Substitutions at the interface between an antibody Fv and a Spiroplasma ArsR family regulator

The target, an ArsR family transcriptional regulator from Spiroplasma, has the sequence: MEKKYIRFAEIFKTLGDPTRLKIINVICDCGCNKCAQNILDNLNISQPTLSYHMKMLEQVGLITSTKDKNSKIYNLNLETIAELKDFTSEIQMEKGILKCNNCNK

The starting design, an antibody Fv, has the sequence: VH: QVQLVQSGAEVKKPGASVKVSCKGSGYDFEAPYIHWVRQAPGQRLEWIGEINPVFLTTYYNQKFKGRVTLTVDISASTAYMELSSLRSEDTAVYYCAREIIISVSSLAMDVWGQGTLVTVSS VL: DVVMTQSPLSLPVTPGEPASISCRSSQSLVDSHGNNYLNWYLQKPGQSPQLLIYGASNRFSGVPDRFSGSGSGTDFTLKISRVEAEDVGVYYCMQARFLQETFGQGTKVEIK

The two are predicted to dock like this:
């Protein structure tokens, strides 16, 4: 088995949550401490609840964090996001001619 | 500093079991995977298996099927490898290692424990 | 299982000279997007392995720039532009594309 299927399955489990999907959508790639407040304002959730979701996203590599003095700065992991885009694009049957032929047999 | 610190050397008789611990520090232990790798004297590195500390999913080298069990204790930031029905061929240094968290395609082990010598002799 | 074959298995070198290690896999380690699932590790005498190169060509943080990786698919190369005394040890390639990850035999680099 290719290991990428294992890793993507874990990403999809993590993304199987409406709050985390919204976080991905609203997260800003600005490298400033206001990203957390923008997410809180958009989602109307507590800071401890946000911290929990960000840990879930970070553990599968969907976001990264860095410490800036007294706060954490969160960014989308654009490499993982691009890999996820590529993976879902391969699900399109246009690239799977051999798979479609096997199904026809 | 990110570290993995393993339990001390063990001497076992054939047929016994051994449980090696691997304590992580300096990072959130919820990293995607902990790997276990061994090296018999004068031999190449051999992958034993991996565990995701959050989902508790495990994958094992088929060579060890039924004899190896990987577990974690998140509250203690510790991973465990248990190997049962020990044979003299299981004499090796056992390593734990953390998988890098960069991308889906970056499946490399960036931090390694110091190793645990397990000696199986009659 | 994916078989990983290294050559040479022993590589005596003179300090300051280049070294080159080959790794071949029995199955392709490149995916349809050009990602190569091939890693290089160094095990210095008496030490745990350390990561040098991931994804065939990406130098891990803190690894000197005299180390470089290249290749794709089934054939990979690790180069050391100028070997230093601290570079002695056993170099392993490892495939991570397929479950039951596998290592090469190792290449022992030593000063002659």
């Amino acid at each position: 088995m290719e290991k990428k299927y294992i890793r993507f399955a874990e990403i999809f489990k993590t993304l199987g949550d409406p709050t985390r999907l919204k976080i991905i959508n609203v997260i800003c790639d600005c490298g400033c401490n206001k990203c957390a407040q923008n997410i809180l304002d958009n989602l109307n959730i507590s800071q401890p609840t946000l911290s929990y979701h960000m840990k879930m996203l970070e553990q599968v590599g969907l976001i990264t964090s860095t410490k800036d003095k007294n706060s954490k700065i969160y960014n989308l992991n654009l490499e993982t996001i691009a890999e996820l885009k590529d993976f879902t694009s391969e699900i399109q049957m246009e690239k799977g001619i051999l798979k479609c032929n096997n199904c026809n047999k | 500093q990110v570290q993995l610190v393993q339990s001390g050397a063990e001497v076992k008789k054939p047929g016994a079991s051994v449980k090696v611990s691997c304590k992580g520090s300096g990072y959130d232990f919820e990293a995607p995977y902990i790997h276990w790798v061994r090296q018999a004297p004068g031999q190449r590195l051999e992958w034993i298996g991996e565990i995701n500390p959050v989902f508790l999913t495990t994958y094992y080298n088929q060579k060890f099927k039924g004899r190896v069990t990987l577990t974690v204790d998140i509250s203690a930031s510790t991973a465990y490898m248990e190997l049962s029905s020990l044979r003299s061929e299981d004499t090796a240094v056992y390593y734990c290692a953390r998988e890098i968290i960069i991308s889906v395609s970056s499946l490399a082990m960036d931090v390694w424990g110091q190793g645990t010598l397990v000696t199986v002799s009659s | 299982d994916v078989v990983m074959t290294q050559s040479p298995l022993s590589l005596p070198v003179t300090p300051g000279e280049p070294a080159s290690i080959s790794c071949r896999s029995s199955q392709s380690l490149v995916d349809s997007h050009g990602n190569n699932y091939l890693n290089w590790y160094l095990q210095k005498p008496g030490q745990s392995p350390q990561l040098l190169i991931y994804g065939a060509s990406n130098r891990f943080s803190g690894v000197p720039d005299r180390f470089s990786g290249s290749g794709s698919g089934t054939d990979f190369t690790l180069k050391i532009s100028r070997v230093e005394a601290e570079d002695v040890g056993v170099y392993y390639c490892m495939q991570a594309r397929f479950l039951q990850e596998t290592f090469g035999q190792g290449t022992k680099v030593e000063i002659k």

The site is largely helical. Near the target's amino terminus, Lys3 and Arg7 meet acidic antibody residues, while Glu10 lies against aromatic ones. The third heavy-chain loop reaches target Phe8, Glu79 and Glu83, the second touches Gln59, and the light chain contacts Met1, Glu2 and Glu90. Numbering is sequential along each chain and follows no antibody convention. All structures are computed, and the binding outcomes are predictions drawn from them, not measurements.

Trial 1 combines heavy-chain p.Leu107Tyr with light-chain p.Glu101Pro. The leucine rests against target Lys3 and Arg7, and the glutamate forms a salt bridge with Lys3. By the model, the variant is about as likely to bind as the start, which is kept. The tyrosine touches only Lys3, the proline makes no lasting contact, and the first light-chain loop loses some contact with target Asp86 and Glu90. Gains elsewhere, including a salt bridge from heavy-chain Glu30 to target Lys55, may offset these losses.

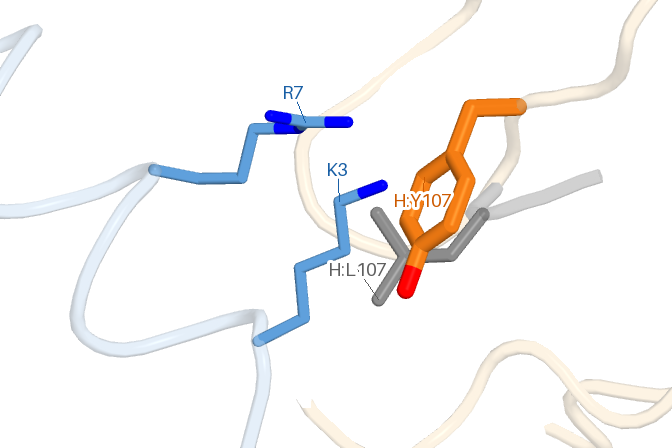
Heavy-chain p.Leu107Tyr is shown with the old side chain in gray, the new one in orange, and target Lys3 and Arg7 in blue. The close-ups each come from a single predicted structure, whose polar contacts are dashed; the description keeps to bonds found in a majority of the models.

Trial 2 makes the heavy-chain substitutions p.Tyr33Gln and p.Val54Ser. The tyrosine packs against and hydrogen-bonds to target Arg7 and Glu10, while the valine touches Gln59. The predicted likelihood of binding hardly moves, and neither is retained. Glutamine preserves the packing with Arg7 and the bond to Glu10, and serine hydrogen-bonds to Gln59. These smaller polar residues apparently do enough of the same work.

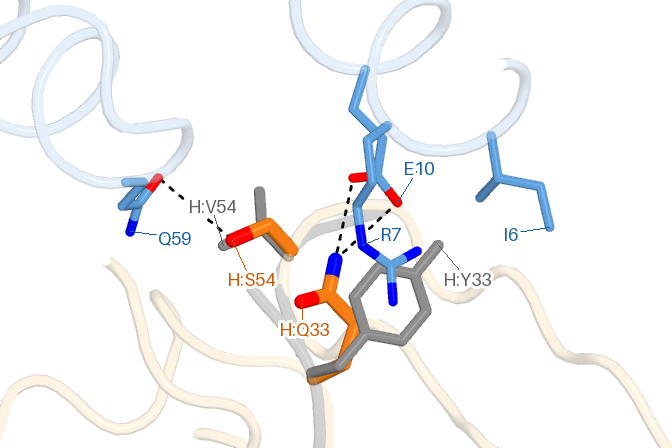
Heavy-chain p.Tyr33Gln and p.Val54Ser appear with target Ile6, Arg7, Glu10 and Gln59.

Trial 3 pairs heavy-chain p.Phe55Ala with light-chain p.Leu99Phe. The original phenylalanine lies against target Glu10 and Lys13, and the leucine shares a backbone hydrogen bond with Met1. The model finds this variant less likely to bind, so it is set aside. Alanine makes no stable contact, the new phenylalanine keeps only the backbone bond, and heavy-chain Leu107 loses its packing with target Lys3. Removing the ring at heavy-chain position 55 without a replacement contact is a plausible cost, although the bulkier light-chain residue could also contribute.

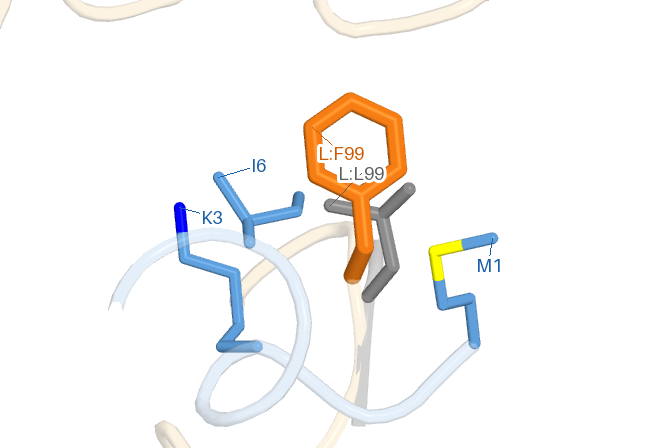
Light-chain p.Leu99Phe is drawn with target Met1, Lys3 and Ile6.

Trial 4 is heavy-chain p.Val54Ile alone, at the valine that touches target Gln59. Binding is predicted to be about equally likely, and the start remains the best design so far. Isoleucine reaches target Met56 as well as Gln59, but this extra packing seems to count for little.

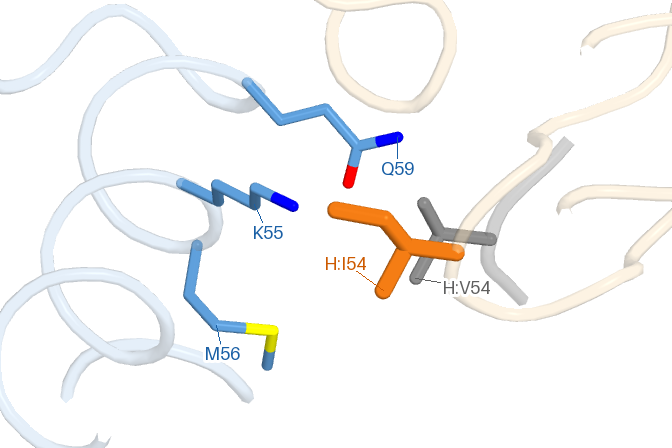
Heavy-chain p.Val54Ile is shown with target Lys55, Met56 and Gln59.

Trial 5 introduces heavy-chain p.Ser106Lys and light-chain p.Leu99Val. The serine has no persistent target contact, and the leucine holds target Met1 through its backbone. The pair makes the design more likely to bind, by the model, and both are carried forward. Lysine lies along target Glu79 and forms a salt bridge with it, while valine keeps the backbone bond and adds packing against Met1. A long, positive side chain probably suits this acidic part of the target, though the two contributions cannot be separated.

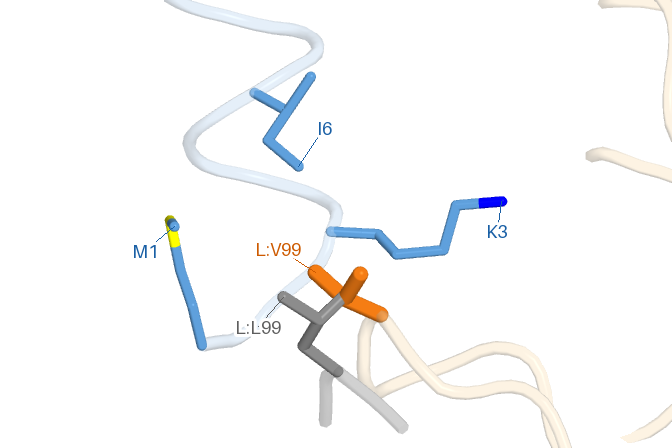
Light-chain p.Leu99Val appears beside target Met1, Lys3 and Ile6.

Trial 6 applies heavy-chain p.Phe55Asp and p.Lys106His, replacing the ring against target Glu10 and Lys13 and the lysine paired with Glu79. Compared with the best design so far, the variant is computed to be less likely to bind and is dropped. Aspartate forms a salt bridge with Lys13, histidine offers Glu79 only a hydrogen bond, and light-chain Val99 no longer packs against target Met1. Histidine is shorter than lysine and mostly uncharged, so it may be a poorer partner for Glu79, but loss of the phenylalanine ring could share the blame.

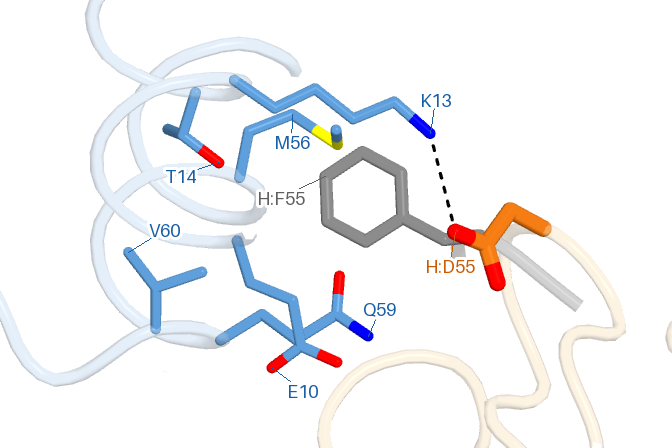
Heavy-chain p.Phe55Asp is drawn among target Glu10, Lys13, Thr14, Met56, Gln59 and Val60.

Trial 7 tests heavy-chain p.Val54Thr and p.Ser105Thr. In the best design so far, the valine touches target Met56 and Gln59, and the serine hydrogen-bonds to Glu83 through backbone and side chain. The model sees little difference, and the pair is not kept. Heavy-chain Thr54 preserves the packing, while Thr105 keeps the side-chain bond and trades the backbone bond for packing against Glu83. Heavy-chain Val104 loses packing with target Lys4 and Glu83, a loss that seems tolerable here.

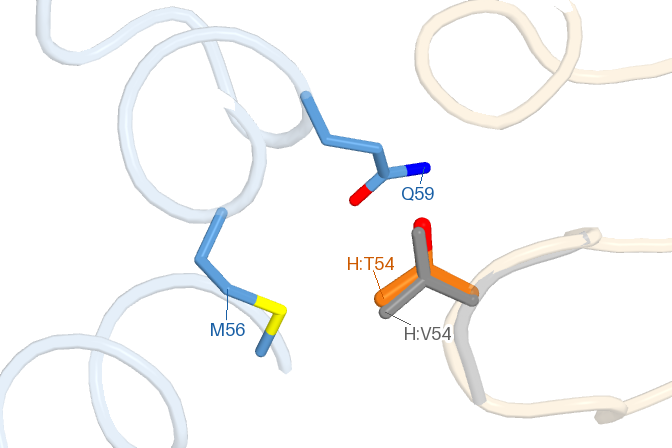
Heavy-chain p.Val54Thr is shown with target Met56 and Gln59.

Trial 8 combines heavy-chain p.Glu50Asp and p.Ser105Arg. The glutamate forms salt bridges with target Lys3 and Arg7, and the serine bonds to Glu83. Binding becomes less likely in the model, and both are discarded. Aspartate has no steady contact, while arginine keeps the backbone bond and packs against Glu83 without forming a salt bridge. Heavy-chain Val104 loses the same packing as in trial 7, so that alone is an unlikely cause. More probably the shorter acid cannot reach its partners, or the missing hydroxyl at position 105 matters, or both.

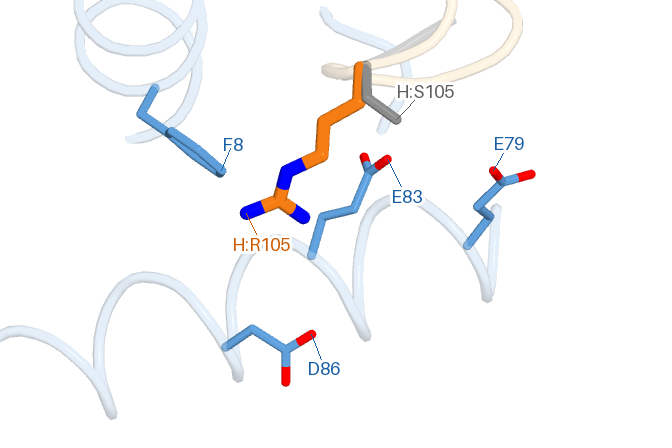
Heavy-chain p.Ser105Arg appears with target Phe8, Glu79, Glu83 and Asp86.

Trial 9 makes heavy-chain p.Val54Ile in a design whose valine already touches both target Met56 and Gln59. The predicted chance of binding is essentially level, and valine stays. Isoleucine contacts the same residues, which suggests that its extra carbon adds little.

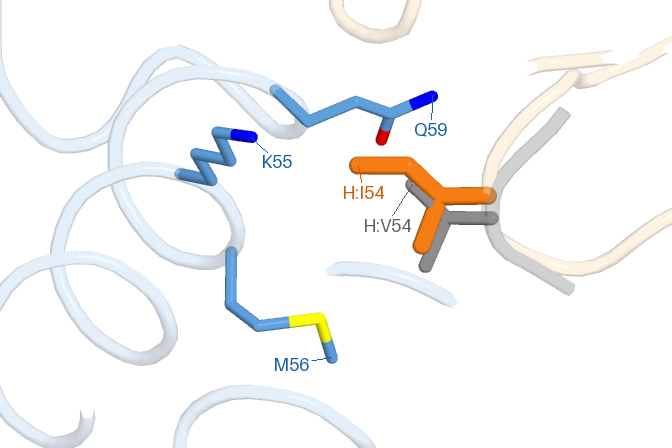
Target Lys55, Met56 and Gln59 are drawn with heavy-chain p.Val54Ile.

Trial 10 joins heavy-chain p.Ala31Val with light-chain p.Ala96Asn. The alanines only graze the target, at Gln59 and Lys3 respectively. The model rates the variant more likely to bind, and it becomes the best design so far. Valine packs against target Glu58, neighbouring heavy-chain Glu30 settles against Lys55, and asparagine still only brushes Lys3. Closer packing of the first heavy-chain loop against this helix is the most visible explanation, but an indirect effect of the asparagine cannot be excluded.

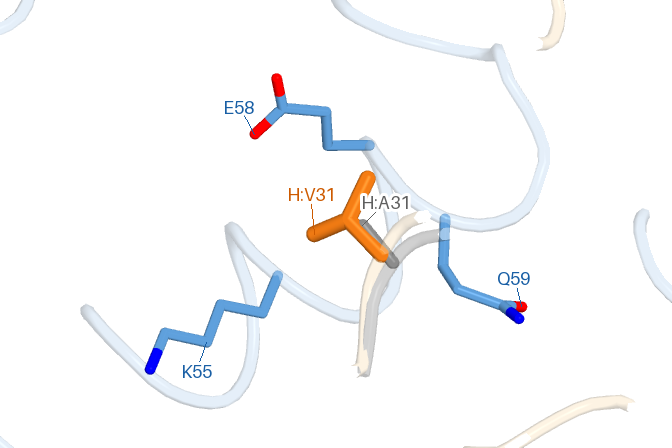
Heavy-chain p.Ala31Val is shown with target Lys55, Glu58 and Gln59.

Trial 11 places heavy-chain p.Val54Ile in this updated design, where the valine still rests on target Met56 and Gln59. The variant is predicted to be about as likely to bind and is not adopted. Isoleucine keeps those contacts, heavy-chain Glu30 gains a backbone hydrogen bond to Gln59, and heavy-chain Phe55 reaches Met56. Position 54 appears indifferent to modest changes in size.

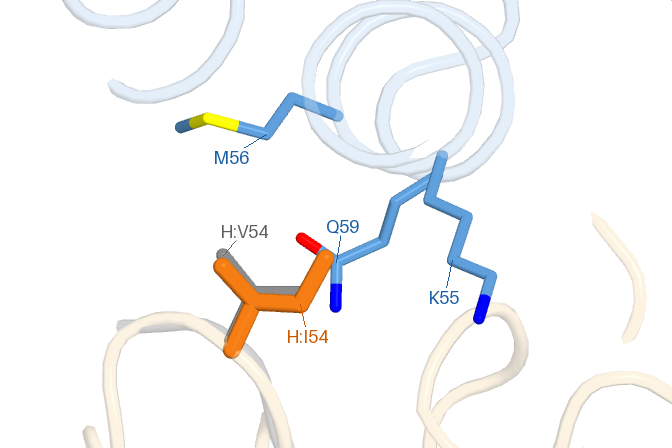
Heavy-chain p.Val54Ile appears alongside target Lys55, Met56 and Gln59.

Trial 12 couples heavy-chain p.Phe55Asp with p.Glu99Trp. The phenylalanine lies against target Glu10 and Lys13, and the glutamate forms salt bridges with Lys3 and Arg7. The modelled likelihood of binding is about unchanged, and neither substitution is kept. Aspartate again pairs with Lys13, while the tryptophan and heavy-chain Val104 pack against Arg7, perhaps compensating for the lost salt bridges. That aspartate is tolerated here points toward the histidine as the liability in trial 6, although the backgrounds differ.

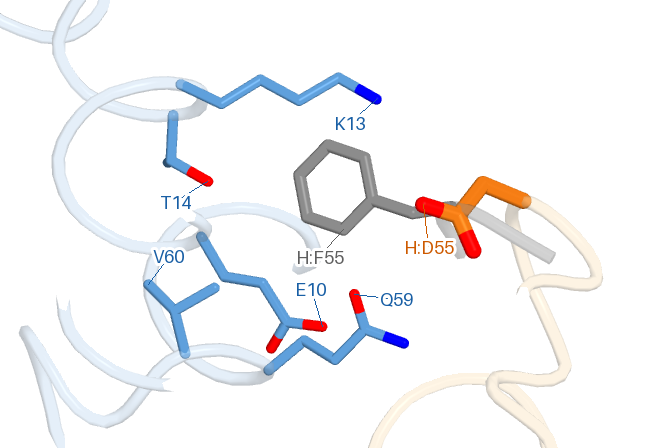
Heavy-chain p.Phe55Asp is drawn with target Glu10, Lys13, Thr14, Gln59 and Val60.

Trial 13 makes heavy-chain p.Val31Gly and p.Leu107Trp, where the valine touches target Glu58 and the leucine Arg7. The model has no clear preference, so the best design so far stands. Glycine makes a backbone hydrogen bond to target Gln59, and tryptophan spans Lys3 and Arg7. These gains may balance the loss of salt bridges from heavy-chain Asp28 to target Lys72 and from heavy-chain Glu99 to Lys3.

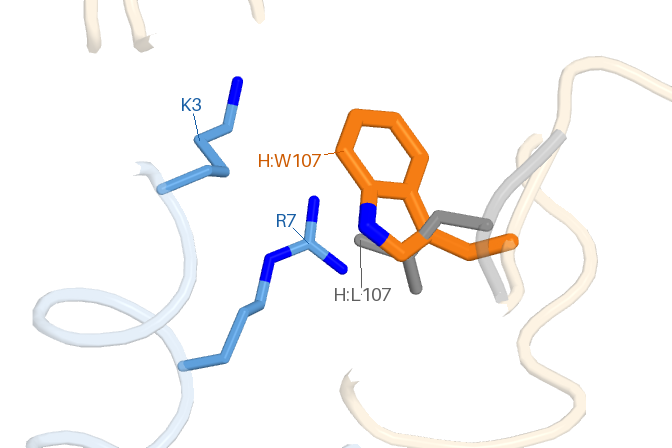
Heavy-chain p.Leu107Trp is shown with target Lys3 and Arg7.

Trial 14 is the single substitution heavy-chain p.Pro32His, at a proline with no lasting target contact. By the model, the result is more likely to bind, and the histidine is retained. It only grazes target Gln59. Elsewhere in the heavy chain, Leu107 regains packing with target Lys3, Glu99 loses its salt bridge to that lysine, and Val104 loses packing with target Glu83. These contacts do not explain the gain, though removing proline's backbone constraint may let the loop sit more favorably.

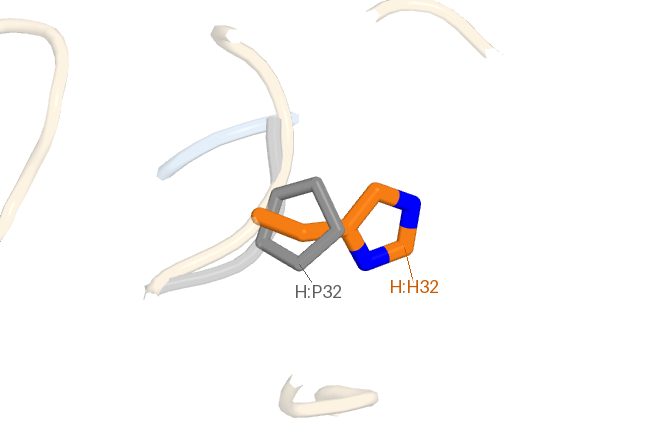
Heavy-chain p.Pro32His is shown with no target residue near enough to be drawn.

Trial 15 tests heavy-chain p.Ser103His. The serine rests against target Glu79 and hydrogen-bonds to both Glu79 and Glu83. This variant is predicted to be less likely to bind, so serine remains. Histidine packs against target Glu79, Thr80 and Glu83 but bonds only to Glu83, and heavy-chain Lys106 loses both its packing and its salt bridge with Glu79. The larger side chain probably disrupts a polar network that the small hydroxyl supports.

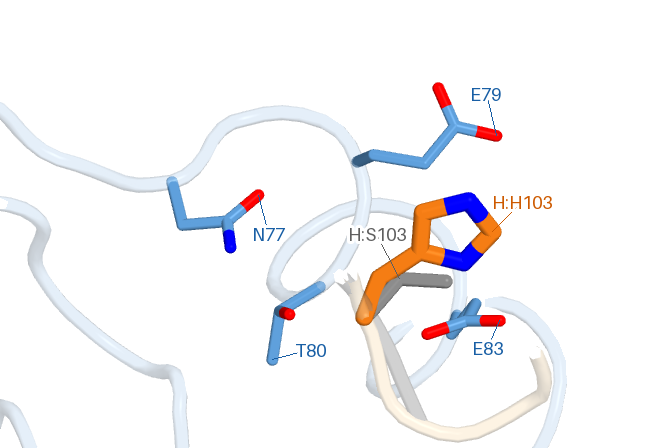
Heavy-chain p.Ser103His appears with target Asn77, Glu79, Thr80 and Glu83.

The best design overall comes from trial 14 and carries heavy-chain p.Ala31Val, p.Pro32His and p.Ser106Lys with light-chain p.Ala96Asn and p.Leu99Val. By the model, it is far more likely to bind than the start, and its interface is predicted with confidence.

Its sequence is: VH: QVQLVQSGAEVKKPGASVKVSCKGSGYDFEVHYIHWVRQAPGQRLEWIGEINPVFLTTYYNQKFKGRVTLTVDISASTAYMELSSLRSEDTAVYYCAREIIISVSKLAMDVWGQGTLVTVSS VL: DVVMTQSPLSLPVTPGEPASISCRSSQSLVDSHGNNYLNWYLQKPGQSPQLLIYGASNRFSGVPDRFSGSGSGTDFTLKISRVEAEDVGVYYCMQNRFVQETFGQGTKVEIK

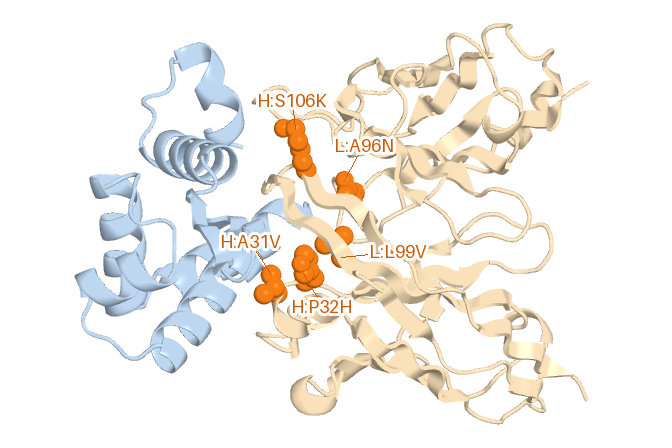
The whole final complex is shown with the target in pale blue, the antibody in pale orange, and side chains that differ from the start as orange spheres.

The predictions favor a binder that matches the target's charged patches with side chains of suitable reach. At target Glu79 and Glu83, this means a small hydroxyl residue at heavy-chain position 103, serine or threonine at 105 and lysine at 106, with Val104 resting on target Phe8. At target Lys3 and Arg7, they favor keeping heavy-chain Glu50, whereas heavy-chain Glu99 and light-chain Glu101 appear replaceable in the combinations tried. They also favor histidine over proline at heavy-chain position 32, and designs with valine at heavy-chain 31 against target Glu58, asparagine at light-chain 96, and valine at light-chain 99 against target Met1.

Heavy-chain position 55 seems best served by a side chain that reaches target Lys13, through packing or charge, while heavy-chain positions 33, 54 and 107 tolerate the alternatives tried. The predictions argue against histidine at heavy-chain 103 and, less certainly because these changes come in pairs, against aspartate at 50, alanine at 55, arginine at 105, histidine at 106, and phenylalanine at light-chain 99.